User: A tyrosine sits in a loop beside a long strand at this site on the target, a HIT domain-containing protein from Nocardia. How does this 64-residue minibinder meet it?

Target: MANELLVLRARVAELENVDGCPFCQRITEQAYEQRYSYEVVRFEPLRPVTPGHQLFVPTRHAEHPDAEAVRTASGYAVAYAETQGEPFNLITSAGAEATQTIDHIHIHYVPRRAGDGLALPWTGQQRTGEVQGPLPRERLHEIVAQDARAYRNEKRGRAE

Starting binder: NSITMTMTVTKKKNYYEVEIVLEEDDDDDDGGDRLTKEEMIQILLDALFDFLKSFPNYSVDIEV

Folding the sequences together gives this model.
Amino acid sequence: MANELLVLRARVAELENVDGCPFCQRITEQAYEQRYSYEVVRFEPLRPVTPGHQLFVPTRHAEHPDAEAVRTASGYAVAYAETQGEPFNLITSAGAEATQTIDHIHIHYVPRRAGDGLALPWTGQQRTGEVQGPLPRERLHEIVAQDARAYRNEKRGRAE
Amino acid sequence: NSITMTMTVTKKKNYYEVEIVLEEDDDDDDGGDRLTKEEMIQILLDALFDFLKSFPNYSVDIEV
């Protein structure tokens, strides 16, 4: 006398293939290494800066500013980073001055290794401030230890 | 047995949520055997696929 019941649930994103967008094209052609649910793909960029360089790209054509797209792609990027176990940078750029050339939002996952020579905005440049030149060795060690302790005290999922 | 299938489609900001419920009443009024789980899954997938035909390009995540 019992009814038999079965339920299917799906999330379906209609994809816009924006003309001239190379990422929309890769997504439509399934030219990616991994898909995460209906919402993000991962693939190696055409010109990786280091072994293991990946892009996390929303399947919908989202452009900056789009907090939901960035939040979602970054979440998958961090989960991926946990599986890789290397120090890393996550980088997304908005605007020509930040070197954006593709409007479709993408998060660079860049693993970092000793001596890799990769630059960041604060490496090899004077920072704004009054102190220039090398810090005394004792003070540099203290500053690094302080920063490491402060970082370890951060809450889960903290974002600004 | 009677078969009821209900499809609910909800438009969210950037995607559709689709729920398809398939229920077979336990009464033996048609004289036939009950559907197997595999047959029920296939009926559900066929219904979803028919809905997906309305999109020229899509990405989908499915849970049964």

Expert: All structures and binding changes here come from a computational model, not from measurement. Binder strands 2 and 3 flank the target strand and pair with it through backbone hydrogen bonds. The binder's helix covers target L6, L8, A10 and V12, while binder Y15 and S59 rest against that tyrosine, target Y38. Each mutant is compared with the parent, the best binder so far.

User: What does I20F/F51H do?

Expert: It is predicted to bind far worse. Binder I20 lies against target L8, and F51 in the helix only grazes target V12. The mutant has no reliable placement on the target. A ring at 20 may crowd the interface, or histidine may unsettle the helix's packing.

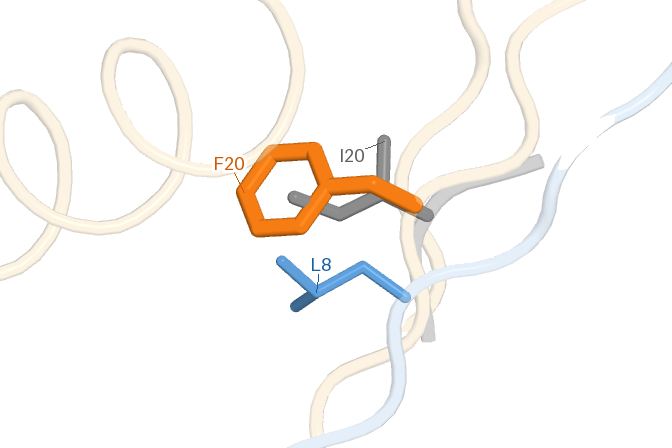
I20F beside target L8, with the old side chain gray, the new one orange and target residues blue. Throughout, dashed lines are the polar contacts of just the one model drawn; the text counts only contacts that most of the models share.

User: And S59N/V60A, in strand 3?

Expert: This mutant is predicted to bind worse. Binder N59 still pairs with target A13 but lacks serine's hydrogen bonds to target R35 and the Y38 backbone. At binder position 60, alanine loses the packing on target V12 and the backbone bond to target R35.

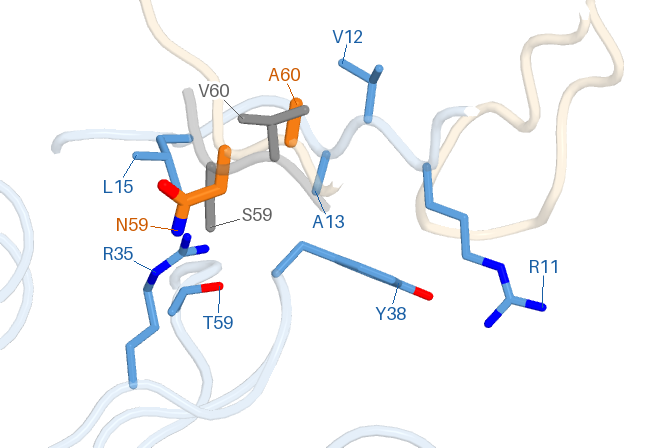
S59N/V60A among target V12, A13, L15, R35 and Y38.

User: What about N14E/Y16F/N57E/Y58W?

Expert: Predicted binding is far worse. In the parent, binder N14 and N57 hydrogen-bond to target E68 and T28 respectively, Y16 pairs with target V12, and Y58 makes little contact. Glutamate at 14 might repel target E68, but no dependable complex emerges to separate the four swaps.

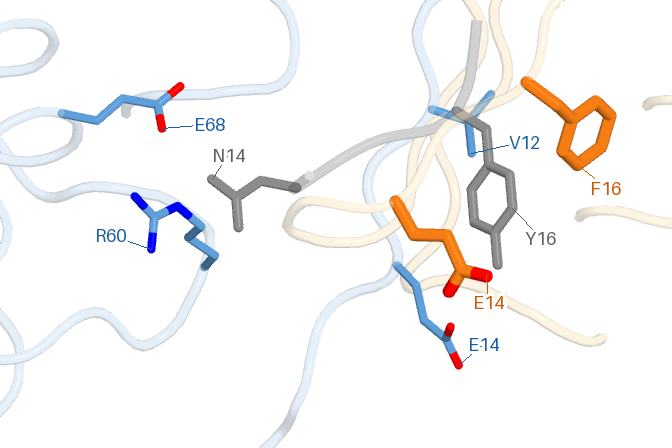
Y16F and N14E overlaid on the parent's pose, near target V12, E14, R60 and E68.

User: How does Y16N/I20V fare?

Expert: It is expected to bind far worse, and its position is unresolved. Both sites lie in binder strand 2, pairing with target V12 and L8. Asparagine suits strands poorly and valine offers less packing surface than isoleucine, so either could weaken this edge.

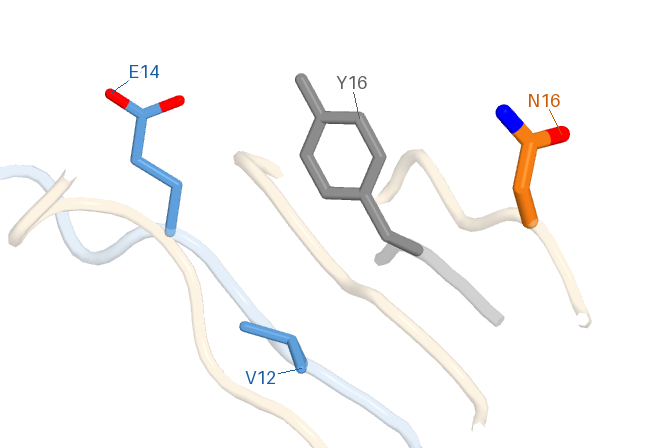
Y16N placed on the parent's pose, with target V12 and E14.

User: What happens with S59A/V60A?

Expert: This pair is predicted to bind better and becomes the parent. Binder A59 gives up serine's side-chain hydrogen bonds but nestles against target L15, R35 and Y38. A60 keeps valine's contacts, though binder M40 loses target L5. The only difference from S59N/V60A is position 59, suggesting that a small nonpolar group fits there better than an amide.

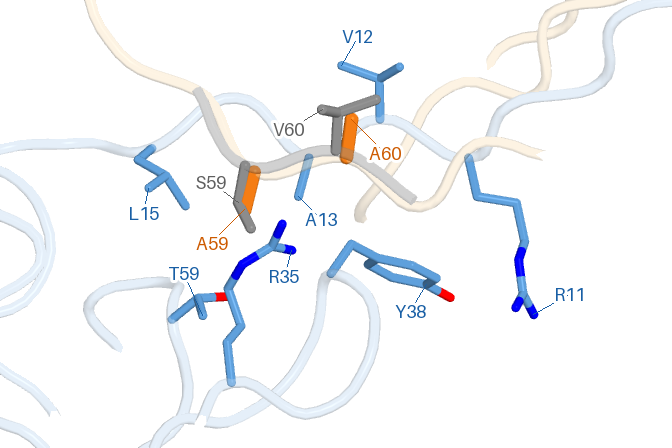
S59A/V60A with target V12, A13, L15, R35 and Y38.

User: And V18T/V64I?

Expert: Predicted binding is about the same, so the parent stays. Binder T18 retains the backbone bond to target A10, and I64 still touches target L6 and L8. Elsewhere, binder M40 regains target L5 while binder R34 loses its salt bridge to target E4. Both swaps preserve valine's branched shape, which may explain the tolerance.

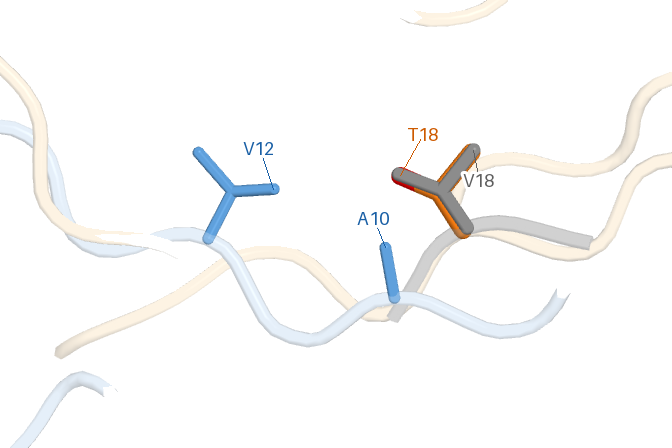
V18T next to target A10 and V12.

User: What does F55W/A59P do?

Expert: The mutant is predicted to bind far worse, with no trustworthy pose. Binder F55 sits in a loop against target E14, and A59 pairs with target A13. Proline lacks a backbone NH and distorts strands, making it a plausible cause, though the bulky tryptophan may contribute.

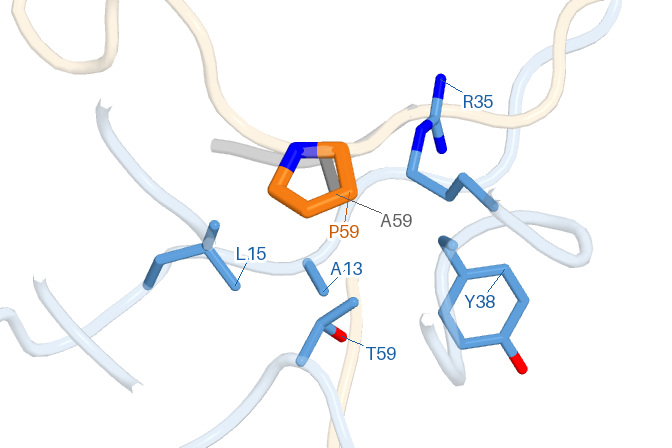
A59P overlaid on the parent's pose, among target A13, L15, R35 and Y38.

User: How about F55I/Y58H?

Expert: It is predicted to bind better, and both swaps carry forward. Binder I55 keeps the contact with target E14, while H58 packs against target V12, which tyrosine only brushes. Binder N57 gains a bond to the target L15 backbone, although binder R34 loses packing on target E4. The smaller side chains may let the loop around 57 settle closer.

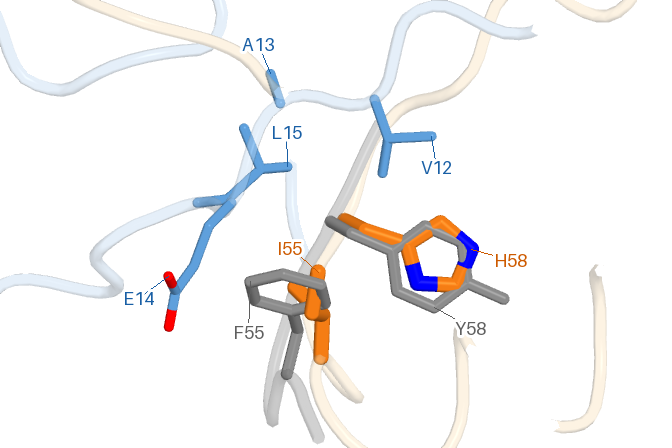
F55I/Y58H alongside target V12, A13, E14 and L15.

User: And N57D/A60V?

Expert: Far worse binding is predicted, without a reliable complex. Binder N57 bonds to target T28 and the L15 backbone, and the backbone of binder A60 bonds to target R35. Valine makes that same bond in the starting design, so suspicion leans toward aspartate, whose charged side chain cannot donate a hydrogen bond.

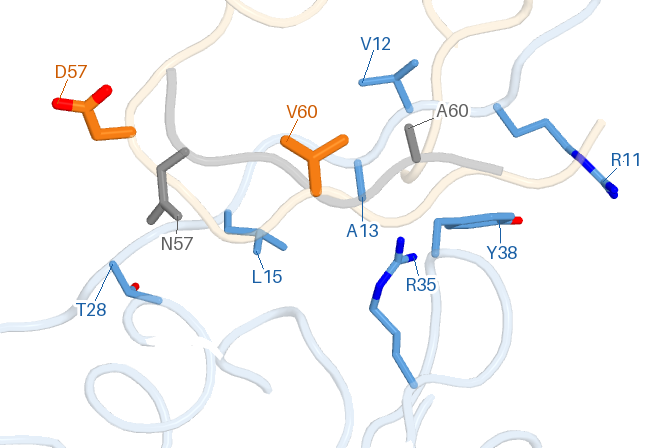
N57D/A60V set on the parent's pose, with target V12, L15, T28 and R35.

User: What comes of N14E/I20L/L22K/I62A?

Expert: This combination is predicted to bind far worse and cannot be placed with confidence. In the parent, I20 and I62 both touch target L8, L22 pairs with target L6, and N14 touches target R60. Reshaping one hydrophobic partner of target L8 while trimming another could leave a gap, though no swap is isolated.

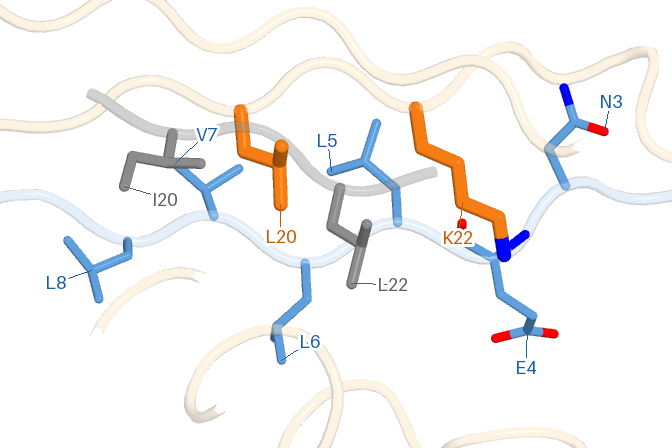
I20L and L22K on the parent's pose, along target N3 through L8.

User: What about E19K/D27G/N57M/D61E?

Expert: It is expected to bind far worse, with its arrangement uncertain. Binder E19 forms a salt bridge with target R9, which lysine would likely turn into repulsion. Methionine cannot reproduce the side-chain hydrogen bonding of binder N57. The contacts of binder D27 with target M1 and binder D61 with target S37 may also suffer.

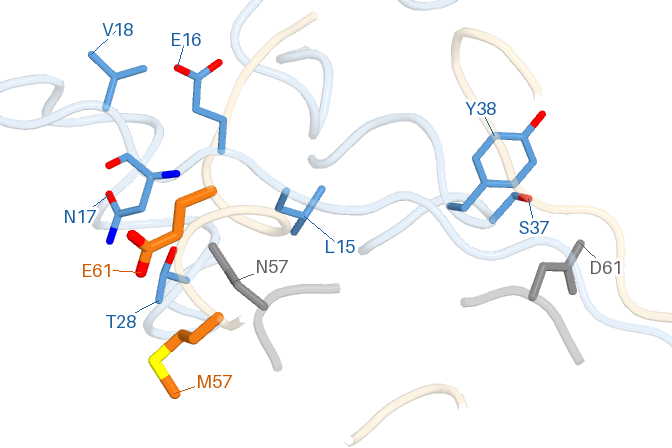
N57M and D61E overlaid on the parent's pose, near target L15, T28, S37 and Y38.

User: And E24Q/H58Y/A59E/D61E?

Expert: The prediction is far worse binding. Backbone pairing survives, binder Q24 adds a bond to target E4, and Y58 still touches target V12. However, binder E59 loses target R35 and Y38, E61 loses target S37, and the links to target T28 and R60 disappear. The glutamates may be too long for this surface.

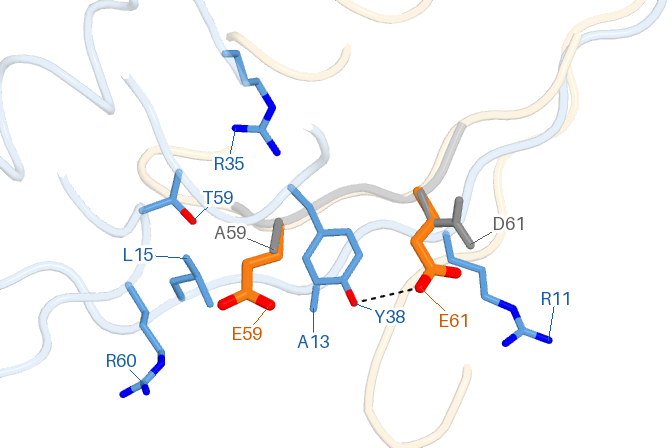
A59E and D61E with the parent laid onto the mutant's pose, near target R11, L15, R35 and Y38.

User: How does E19K/A59D do?

Expert: It is predicted to bind far worse, and no credible pose results. Lysine would put a positive charge beside target R9, while aspartate would put a negative one where alanine's methyl meets target L15, R35 and Y38. Repulsion or the cost of burying a charge could each be responsible.

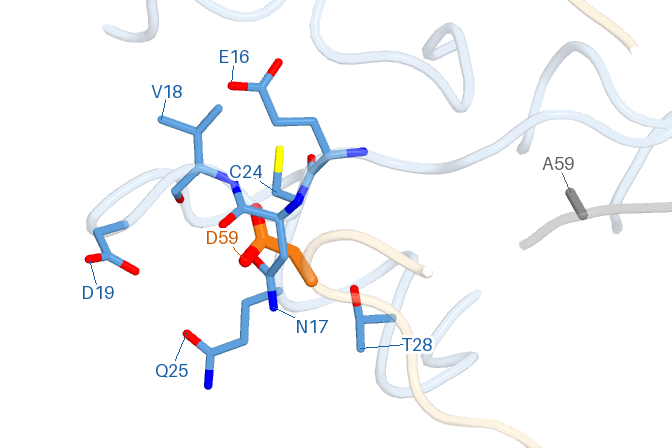
A59D laid onto the parent's pose, with target E16, N17, V18, D19, C24, Q25 and T28.

User: What does V21E/N57V do?

Expert: Modelled binding is far worse. Binder E21 keeps target V7 but loses target L5, probably because glutamate suits that nonpolar patch poorly. Binder V57 still touches target L15, yet its hydrogen bonds to target L15 and T28 are gone. Contacts thus thin out toward both ends of the target strand.

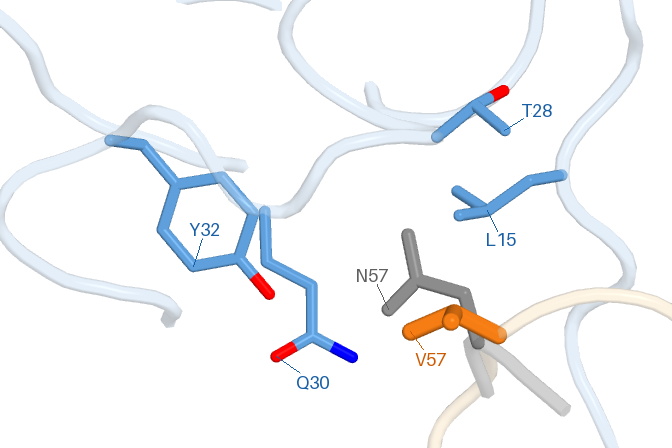
N57V with the parent laid onto the mutant's pose, showing target L15, T28, Q30 and Y32.

User: And E19Q/E23R/D26R/V64A?

Expert: This mutant is predicted to bind far worse, leaving no reliable structure to inspect. In the parent, E19 bridges to target R9, E23 bonds to target N3, D26 touches target M1 and A2, and V64 covers target L6 and L8. Losing three acids and some hydrophobic cover could hurt in several places.

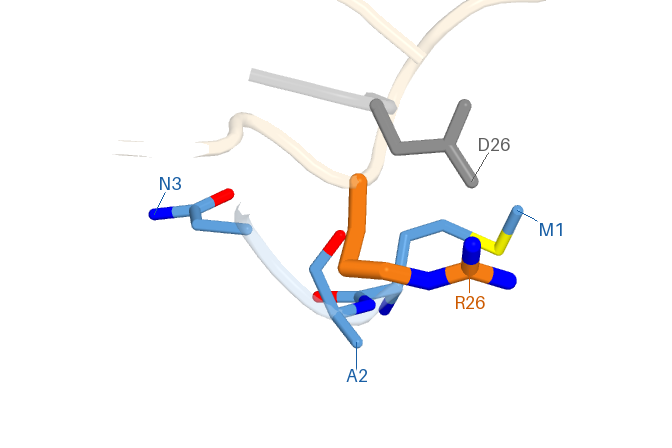
D26R on the parent's pose, beside target M1, A2 and N3.

User: What about E24Q/I41H?

Expert: Predicted binding is essentially unchanged, and the parent is kept. Binder Q24 adds a hydrogen bond to target E4. In the binder's helix, H41 only skims target L6, and K37 loses that contact. The gain and losses may offset each other, or each may matter little.

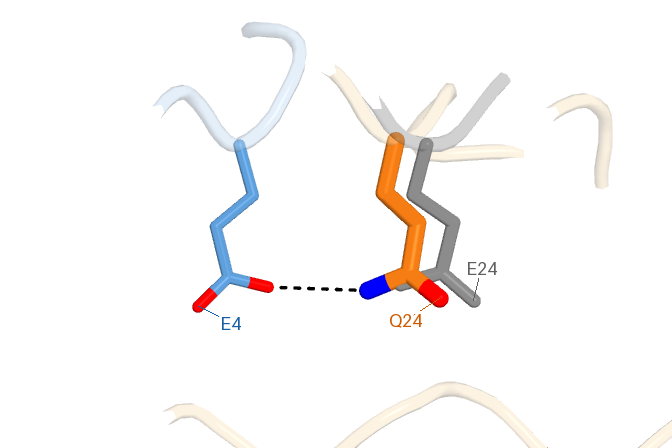
E24Q next to target E4.

User: How does N14H/L22V/D26I/E63D fare?

Expert: It is predicted to bind better and becomes the parent. Binder H14 still touches target R60, and V22 and D63 keep their backbone bonds to target L6 and R9. The visible change is in a loop, where binder I26 leans on target E4 instead of M1 and A2. Valine's preference for strands may help, but the contacts do not clearly explain the gain.

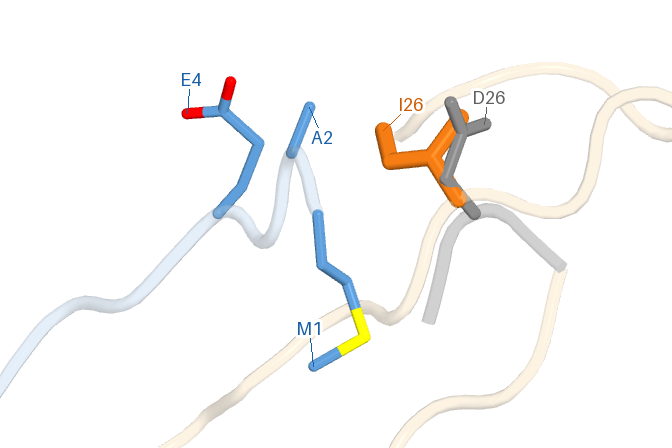
D26I with target M1, A2 and E4.

User: And Y15W/E23D?

Expert: The pair is predicted to bind worse. Binder W15 keeps target R11 and Y38 but loses target A13. Binder D23 loses glutamate's hydrogen bond to target N3 and most of its contact with target L5, perhaps because it is one carbon shorter.

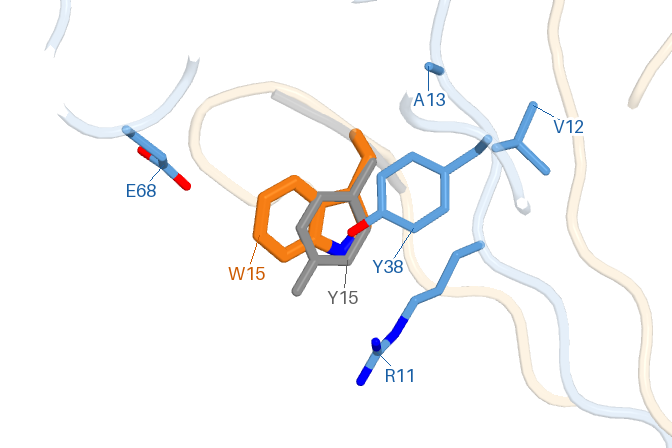
Y15W among target R11, A13, Y38 and E68.

User: What happens with E23A/I41F/A60L/D61L?

Expert: Worse binding is predicted. Binder A23 loses the bond to target N3, F41 only brushes target L6 and L8, and L61 trades a hydrogen bond to target S37 for packing on target Y38. Binder L60 keeps its backbone bond to target R35. New contacts appear on target A2 and V12, but binder I20 and A59 lose packing on target L8 and R35 respectively, so the added bulk may disturb the fit.

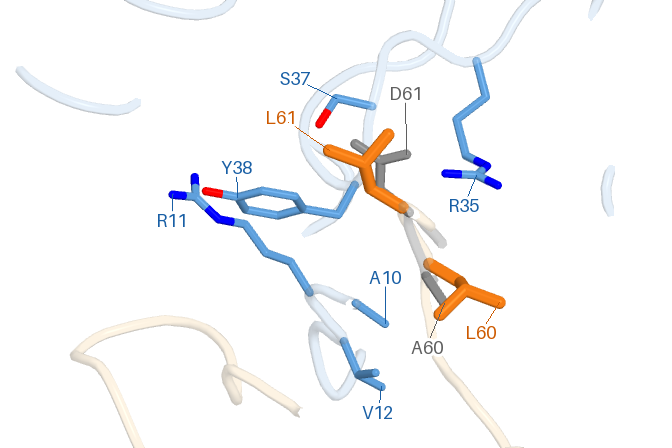
A60L and D61L near target R11, V12, R35, S37 and Y38.

User: Which design is best overall?

Expert: The one carrying N14H/L22V/D26I/F55I/Y58H/S59A/V60A/E63D, which is predicted to bind far better than the start and has a confidently modelled interface.

Final binder: NSITMTMTVTKKKHYYEVEIVVEEDIDDDDGGDRLTKEEMIQILLDALFDFLKSIPNHAADIDV

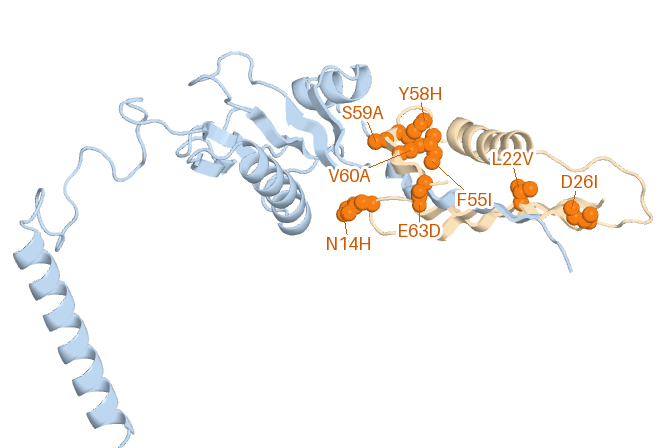
The whole final complex, with the target pale blue, the binder pale orange and side chains that differ from the start as orange spheres.

User: What does this target want from a binder?

Expert: The predictions favor two binder strands pairing along both edges of the target strand, through binder positions 16, 18, 20, 22 and 24 on one side and 59, 61 and 63 on the other. Nonpolar binder side chains, including I20, V21, M40, L44, L48, I62 and V64, cover target L5 through L8.

Near target Y38 and L15, they favor a small alanine at binder position 59, with A60, I55 and H58 nearby, though these three are supported only in combination. The best design also keeps Y15 and well-matched polar partners: binder N57 for target L15 and T28, binder E19 for target R9, binder E23 for target N3, and binder D61 for target S37.

The predictions disfavor mutants that put proline, an amide or an acid at binder position 59, replace I20 or N57, remove the negative charge at 19, or change the reach of 23 and 61. Most of those swaps come bundled with others, so the individual cautions remain inferences.